The target was a bacterial PIN domain-containing protein.

Target sequence: MILYLDTSALVKLYAEEAGSGLVRQRVRDSDLIATSLVAYAEARSALARKGRSREISRPALTQCKKEFERDWLRLHRLPIDETLIRKAGQLAEEYALRALDALHLATADLMQITLRDAVTFACFDDALNKAAEARGLALLVRP

Starting nanobody, numbered sequentially along the chain: DVQLQASGGGSVQAGGSLRLSCVASQNLSDNAVLGWYRQVPGSQRERVALITPNFRWIAGSVEGRFTISRDNAKNSIYLQMNNLKPEDSAVYYCRAIDGDEYWGQGTQVTVSS

Folding the sequences together gives this model.
């Protein structure tokens, strides 16, 4: 299975919250795990926020960052170019998405088209999941 | 209209090496998505290696043992298979996506213990 993680799903691997068990299981069941390059900055921002809000302790934050850095090198990280950004703009308008959500959707859609294989889209937002389904992506979380 | 010809399979003892070749009948663009897949009879076809414009991927079961490469001058893709194991025995298929999708006819790899 090809699994694309948006940042909300990616962060669940390192910070325990609702859905973390499901994401971990699907990661184990997948042979190719991918995300966007932008997910690095988003994940680091999200983990830092959880530390500031005391959702995770300072030692736990340090450990999560170490694990994230190790895993980041093993993820298939798709770059961002002009063609992809223009597609993301089109999808943002078509599906009323936030910019980075549209970028994740464009990235996963391009991956499915390019590889001619089904891609499972992992995110925890109903609107983004509906858009992903409309693009013919399989969903980790059905709306 | 593109034909992929896979070759280089054969029988080898465990620990041996083989190099699979796949030659395209026409030039493939720099944007082509190339890969090797394998299939044991009665099972689904499994992704082994990909080479794309954006990344290169090797299946975890063969990481460190198999390497995919591309030679544009010879219009070919290769799978170097080292330290072969009996579980690597399968028919190996090359695949190219360059506008359309193309599959090679397959080449048998048999690894005996």
């Amino acid at each position: 299975m090809i699994l694309y993680l948006d940042t909300s799903a990616l962060v669940k691997l390192y910070a325990e919250e609702a859905g973390s068990g499901l994401v971990r299981q699907r990661v184990r069941d997948s042979d190719l795990i991918a995300t966007s390059l932008v997910a690095y900055a988003e994940a680091r921002s999200a983990l830092a926020r959880k530390g500031r809000s005391r959702e995770i302790s300072r030692p736990a934050l340090t450990q999560c960052k170490k694990e994230f850095e190790r895993d980041w090198l093993r993820l298939h990280r798709l770059p961002i170019d002009e063609t992809l950004i223009r597609k993301a703009g089109q999808l943002a308008e078509e599906y009323a998405l936030r910019a980075l959500d549209a970028l994740h959707l464009a990235t996963a859609d391009l991956m499915q088209i390019t590889l001619r294989d089904a891609v499972t889209f992992a995110c925890f937002d109903d609107a983004l999941n509906k858009a992903a389904e409309a693009r013919g992506l399989a969903l980790l979380v059905r709306p | 209209d593109v034909q992929l010809q896979a070759s280089g399979g054969g029988s080898v003892q465990a620990g041996g090496s083989l190099r699979l070749s796949c030659v395209a009948s026409q030039n493939l663009s720099d944007n082509a998505v190339l890969g090797w897949y394998r299939q044991v009879p009665g099972s689904q076809r499994e992704r082994v290696a990909l080479i794309t414009p954006n990344f290169r991927w090797i299946a975890g079961s063969v990481e460190g043992r198999f390497t995919i490469s591309r030679d544009n001058a010879k219009n070919s893709i290769y799978l170097q298979m080292n330290n072969l194991k009996p579980e690597d025995s399968a028919v190996y298929y090359c695949r190219a996506i360059d506008g359309d999708e193309y599959w090679g006819q397959g080449t048998q790899v048999t690894v005996s213990s």

All structures and effects on binding described here are a prediction model's estimates, presumably reasonable but never measured.

## Mutant 1: L50→P/G99→S

Nanobody L50, in CDR2, grazed target L32 and L115, while the backbone of G99, in CDR3, hydrogen-bonded to target R116. Substituting both reduced predicted binding, and the starting design remained the template. The mutant could not be placed reliably on the target; proline may have distorted the strand around position 50, although its effect was not separated from the serine's.

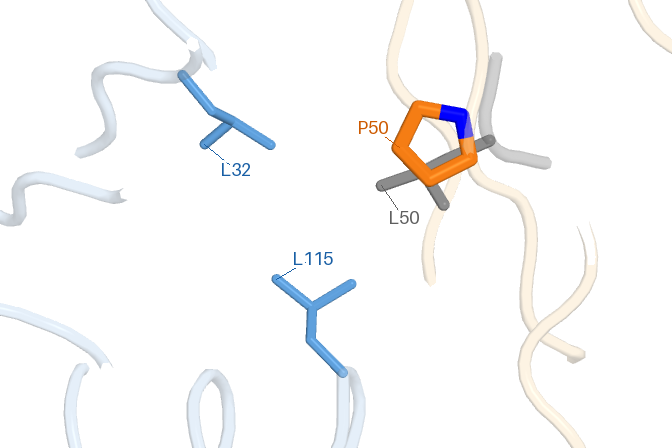
L50→P is shown beside target L32 and L115, with the old side chain gray, the new one orange and target residues blue. Each close-up shows one of several predicted models, with close polar atoms joined by dashes; a bond that most other predictions lack is treated as absent in the text.

## Mutant 2: V33→I/N54→Q

In the template, V33 of CDR1 lay at the edge of target T114 and L115, and N54 of CDR2 rested against target P79. The mutant ranked lower and was dropped. Each substitution added just one carbon, but with the binding mode uncertain, no contact explained the loss.

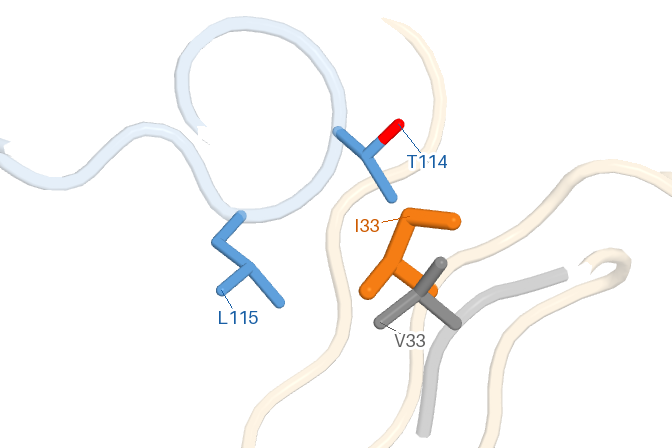
V33→I is shown with target T114 and L115.

## Mutant 3: W57→Y/R95→P/I97→L

Nanobody W57 covered target D31, L32 and H76 and hydrogen-bonded to the D31 backbone. R95 formed a salt bridge with target D117 and hydrogen bonds to the backbone of target L115 and R116, two residues that nanobody I97 also touched. The three substitutions were predicted to diminish binding and were not kept. No dependable complex emerged, plausibly because proline offers neither arginine's charge nor its hydrogen-bond donors.

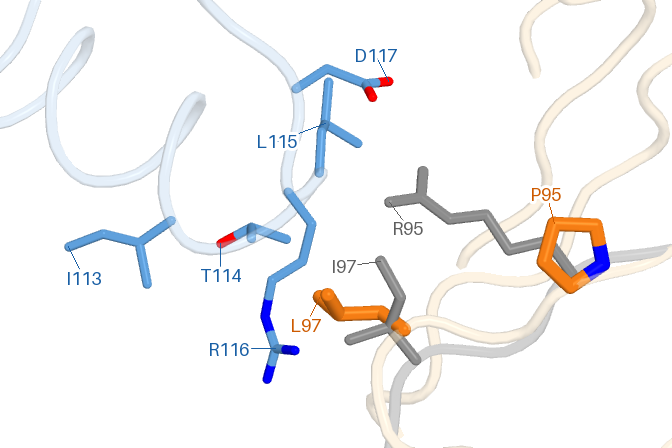
I97→L and R95→P are overlaid on the template's pose, beside target residues I113 to D117.

## Mutant 4: V33→T

Nanobody V33, only loosely in touch with target T114 and L115, was replaced by threonine. Predicted binding improved, and the mutant became the template. T33 hydrogen-bonded to the backbone of target T114, and nanobody F55 gained contact with target L115. Threonine has nearly valine's shape, so it probably supplied a hydroxyl to the end of the target helix without needing more room.

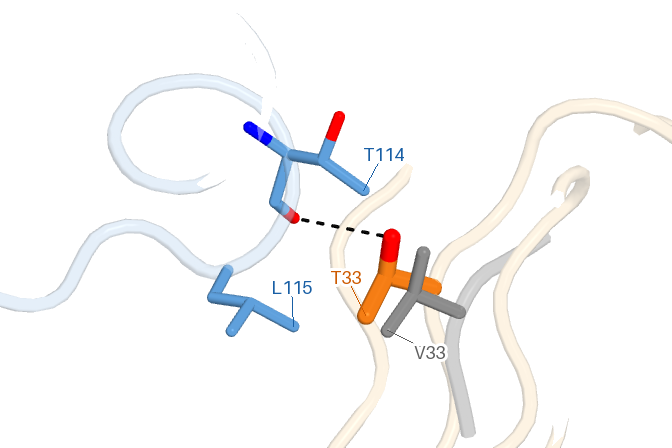
V33→T is shown with target T114 and L115.

## Mutant 5: P53→H

P53, in CDR2, made only glancing contact with target T114. With histidine there, the design ranked far below the template and was discarded. Its placement was uncertain. So marginal a contact hardly accounted for the drop, suggesting that proline shaped the loop or that histidine was too bulky.

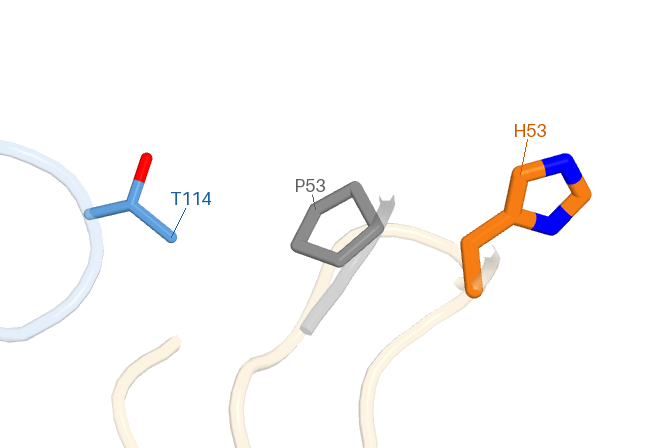
P53→H is shown next to target T114.

## Mutant 6: G99→Y

Tyrosine replaced nanobody G99, whose backbone hydrogen-bonded to target R116. This was predicted to diminish binding, so glycine stayed. No clear binding mode was found. Glycine tolerates backbone angles that other residues resist, and CDR3 may have needed that freedom to make the bond.

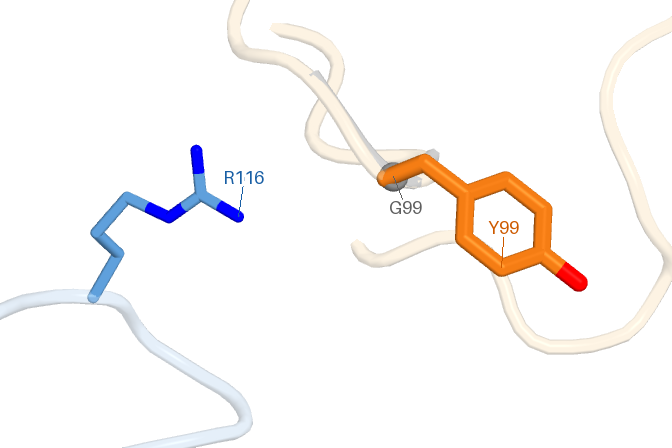
G99→Y is overlaid on the template's pose, beside target R116.

## Mutant 7: W57→D/D100→R

In this template, W57 lay against target L32 and H76, and D100 brushed target R116. Predicted binding was sharply reduced, and both substitutions were rejected. The complex was poorly defined, but chemistry suggested two liabilities: the aspartate traded an aromatic surface for a negative charge near target D31, and the arginine put a positive charge near target R116.

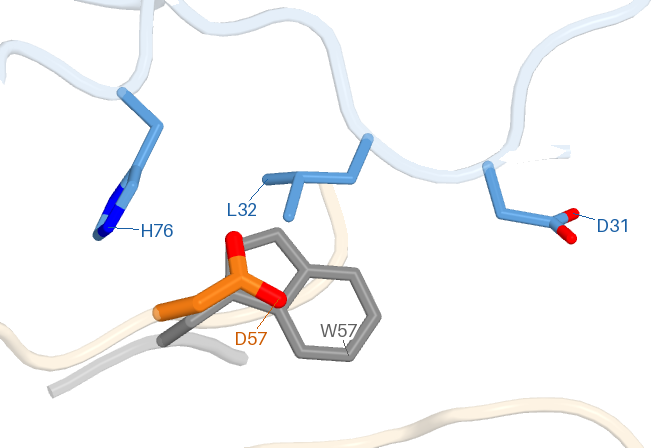
W57→D is shown with target D31, L32 and H76.

## Mutant 8: T33→I/L50→F

Nanobody T33 held the hydrogen bond to the target T114 backbone, and L50 leaned on target L115. This pair ranked far lower and was set aside. The mutant had no trustworthy position on the target. Isoleucine lacks the hydroxyl for that bond, and phenylalanine may also have crowded the interface.

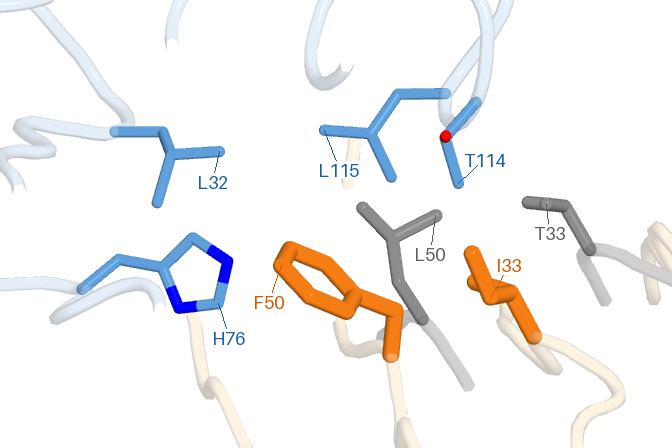
L50→F and T33→I are shown with target L32, H76, T114 and L115.

## Mutant 9: T33→N

The same nanobody threonine, bonded to the target T114 backbone, was changed on its own to asparagine. The substitution was predicted to diminish binding greatly, and T33 was retained. No reliable contacts could be assigned. Polarity alone was apparently insufficient, and the site probably suited threonine's short reach and branched shape.

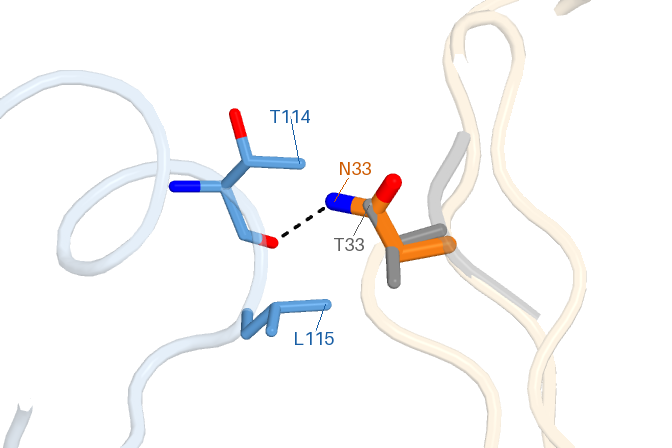
T33→N is shown with target T114 and L115.

## Mutant 10: T33→Y/L50→Y/R95→N

Nanobody T33 and R95 hydrogen-bonded to the backbone of target T114 and L115, respectively. R95 also paired with target D117, and L50 touched target L115. The mutant ranked much lower, leaving the template in place. It found no convincing fit, perhaps because two large rings entered a confined area while the salt bridge was removed.

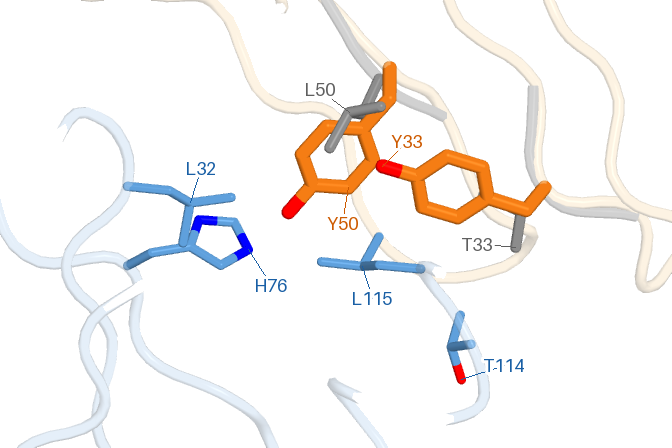
T33→Y and L50→Y are overlaid on the template's pose, with target L32, H76, T114 and L115.

## Mutant 11: R56→G/R95→K/G99→V

In the template, R56 skimmed target H76, R95 engaged target D117 and the L115 backbone, and G99 hydrogen-bonded to target R116. Predicted binding was greatly reduced, and none of the substitutions was kept. The arrangement of the complex was unresolved. Lysine preserves the charge but lacks arginine's flat array of donors, although adding or removing a loop glycine could equally have been responsible.

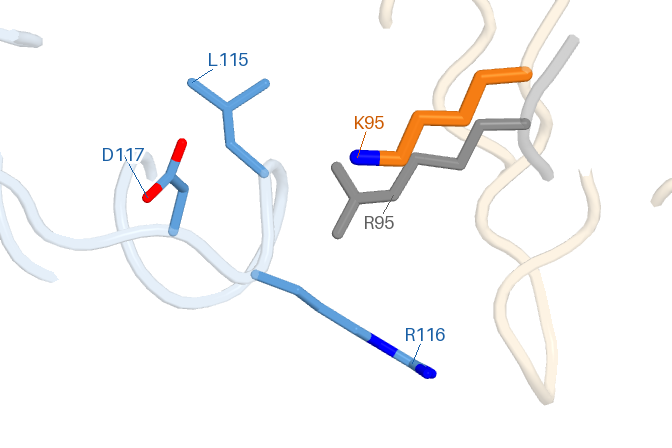
R95→K is shown with target L115, R116 and D117.

## Mutant 12: P53→T/F55→Y

Nanobody P53 just reached target T114, while F55 sat against target H76 and L115. The double mutant ranked far lower and was abandoned. It could not be positioned with confidence. As in mutant 5, losing proline may have altered CDR2, and the tyrosine hydroxyl may have been unwelcome on a largely nonpolar patch.

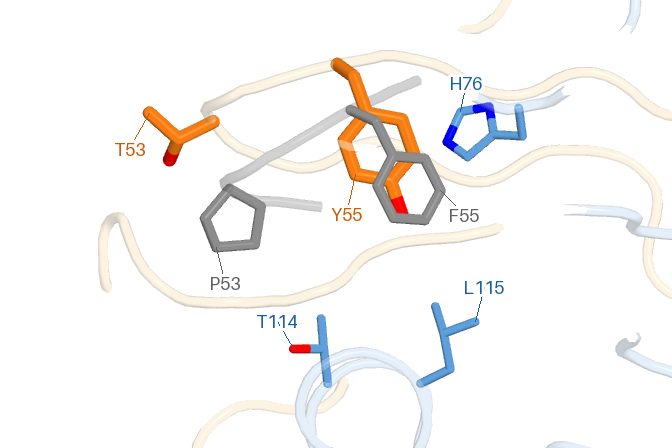
F55→Y and P53→T are overlaid on the template's pose, with target H76, T114 and L115.

## Mutant 13: F55→I/I97→V

Two hydrophobic nanobody residues were made smaller: F55, which contacted target H76 and L115, and I97, which contacted target R116. Together the substitutions were predicted to boost binding, and both entered the template.

I55 nestled against target H76 and L78, and V97 stayed on target R116. Elsewhere in the nanobody, T33 gained contact with target L115, R95 a hydrogen bond to the target R116 backbone, and E101 contact with that same arginine. The smaller side chains may have let neighboring residues settle closer, though neither could be credited alone.

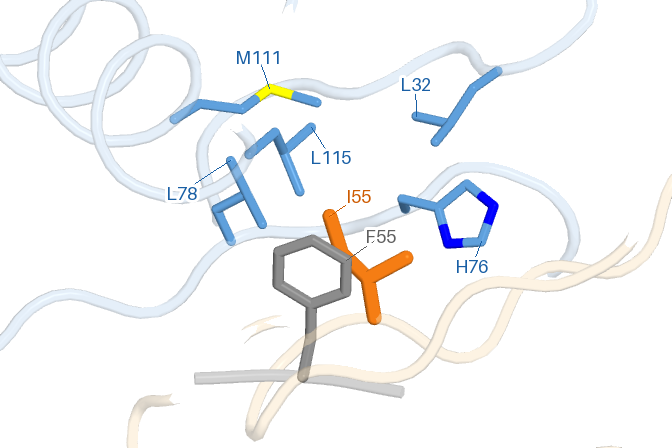
F55→I is shown with target L32, H76, L78, M111 and L115.

## Mutant 14: T52→G/R56→L/I58→Y

These CDR2 residues were peripheral: T52 grazed target L115, R56 grazed target H76, and I58 had no consistent partner on the target. The mutant ranked higher and was adopted as the template.

None of the new residues made a lasting target contact. The nanobody also lost the contacts of T33 with target L115 and I55 with target L78, and the hydrogen bond from W57 to the target D31 backbone. The contacts therefore did not explain the gain, which may have come from the loop's conformation.

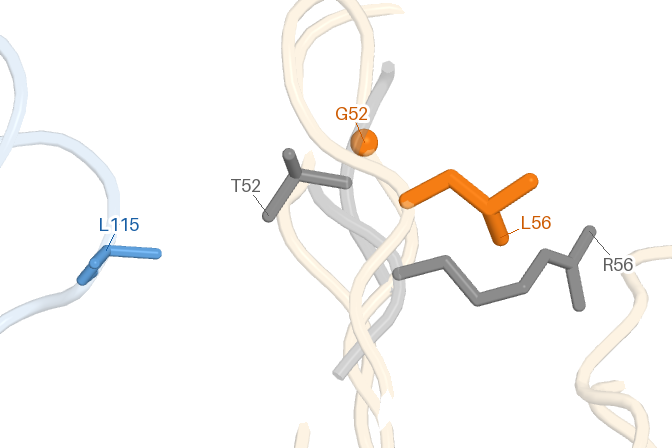
R56→L and T52→G are shown with target L115.

## Mutant 15: L50→M/R95→V

Nanobody L50 lightly touched target L32 and L115, whereas R95 bound target D117 and the backbone of L115 and R116. Predicted binding was strongly reduced, and the template was unchanged. No well-defined complex was obtained. Valine can make none of arginine's polar side-chain interactions, which was the likelier cause, although methionine may have contributed.

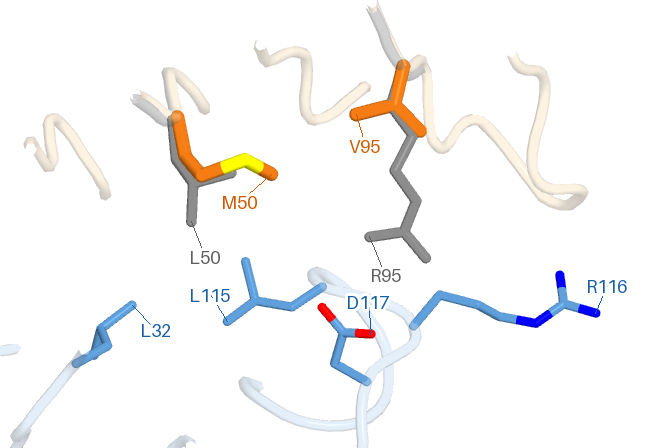
R95→V and L50→M are overlaid on the template's pose, with target L32, L115, R116 and D117.

## Mutant 16: T33→V/I55→F/V97→I

Three nanobody positions reverted to their starting residues. T33 had hydrogen-bonded to the target T114 backbone, I55 had touched target H76, and V97 had touched target R116. The reversion ranked lower and was not carried forward.

V33 only brushed target T114 and L115, and nanobody N54 lost contact with target P79. F55 spread over target H76, L78 and L115, and I97 over target L115 and R116. This broader packing apparently did not make up for the lost interactions, consistent with the benefit of threonine in mutant 4.

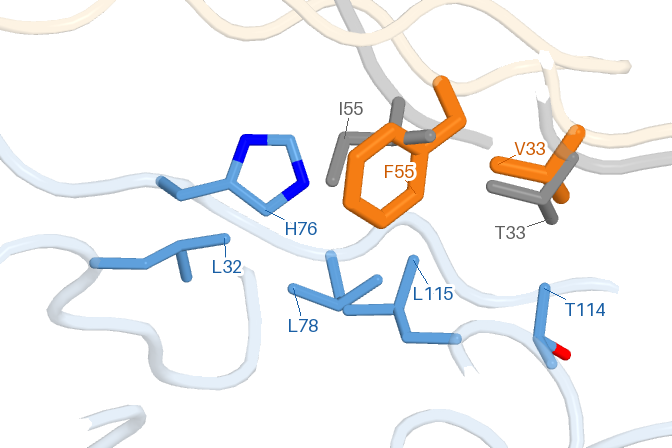
I55→F and T33→V are shown with target L32, H76, L78, T114 and L115.

## Mutant 17: N54→Y/E101→D

Nanobody N54 rested on target P79 and hydrogen-bonded through its backbone to target H76, while E101 scarcely reached target R116. Predicted binding improved, making this mutant the template.

Y54 kept the backbone bond and lay against target L110, D101 pressed against target R116, and nanobody I55 gained contact with target L115. The ring probably reached a nonpolar helix surface that asparagine could not, and the shorter acid may have fitted better beside the positive arginine. Their contributions were not separated.

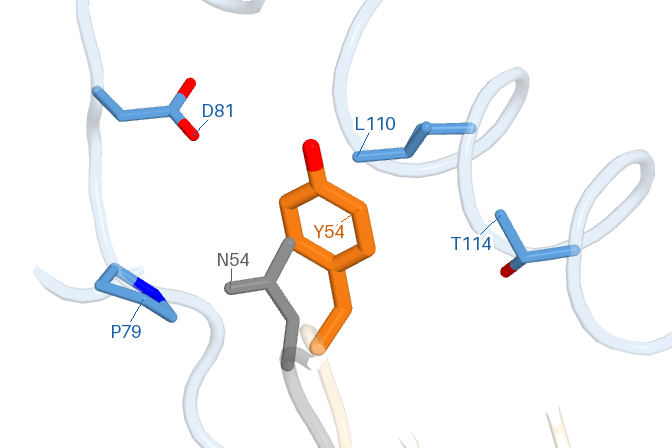
N54→Y is shown with target P79, D81, L110 and T114.

## Mutant 18: Y54→E/D101→T

Nanobody Y54 contacted target L110 and made a backbone hydrogen bond to target H76, and D101 adjoined target R116. Replacing both was predicted to diminish binding, so the template stood.

E54 touched target P79 and made neither of tyrosine's contacts, T101 only skimmed target R116, and nanobody I55 lost contact with target L115. Glutamate was probably a poor partner for leucine and may have been repelled by target D81, while threonine gave up a complementary charge.

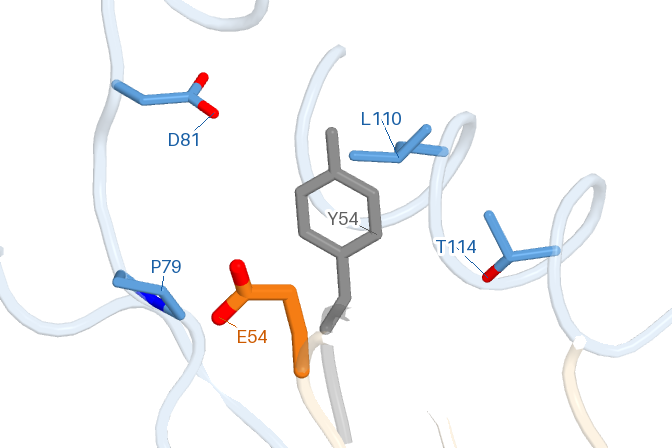
Y54→E is shown with target P79, D81, L110 and T114.

## Final design

Mutant 17 was the best design overall. It carried V33→T/T52→G/N54→Y/F55→I/R56→L/I58→Y/I97→V/E101→D, ranked far higher than the starting nanobody and had a confidently predicted interface.

Final sequence: DVQLQASGGGSVQAGGSLRLSCVASQNLSDNATLGWYRQVPGSQRERVALIGPYILWYAGSVEGRFTISRDNAKNSIYLQMNNLKPEDSAVYYCRAVDGDDYWGQGTQVTVSS

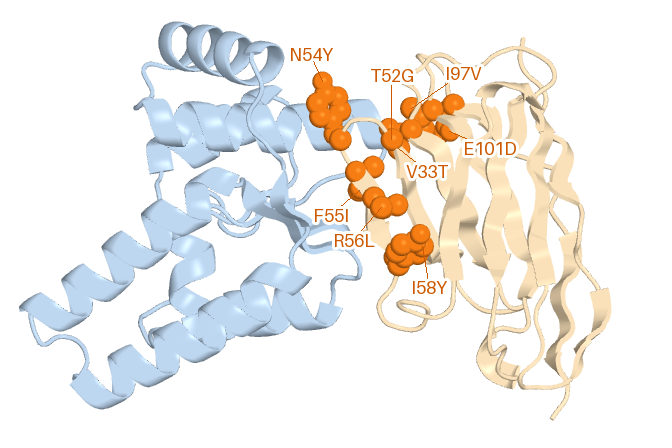
The final complex is shown with the target pale blue, the nanobody pale orange and the side chains that differ from the start as orange spheres.

## What the predictions favored

The predictions favored precise polar contacts around target residues 114 to 117, where a helix gives way to a loop. On the nanobody, these came from threonine at 33, bonded to the target T114 backbone, and arginine at 95, bound to target D117 and the L115 and R116 backbone. Glycine at 99, a compact hydrophobic residue at 97 and aspartate at 101 surrounded target R116. Framework R47, which was never varied, touched target I2 and formed salt bridges with target D31 and D117.

In CDR2, the favored contacts were mostly nonpolar: tyrosine at 54 against target L110, isoleucine at 55 against target H76 and L115, and tryptophan at 57 over target D31 and L32.

Single substitutions argued against asparagine at nanobody position 33, histidine in place of P53 and tyrosine in place of G99. Combined substitutions suggested, less directly, keeping L50 and R95 and avoiding bulky residues at 33 and acids at 54 or 57.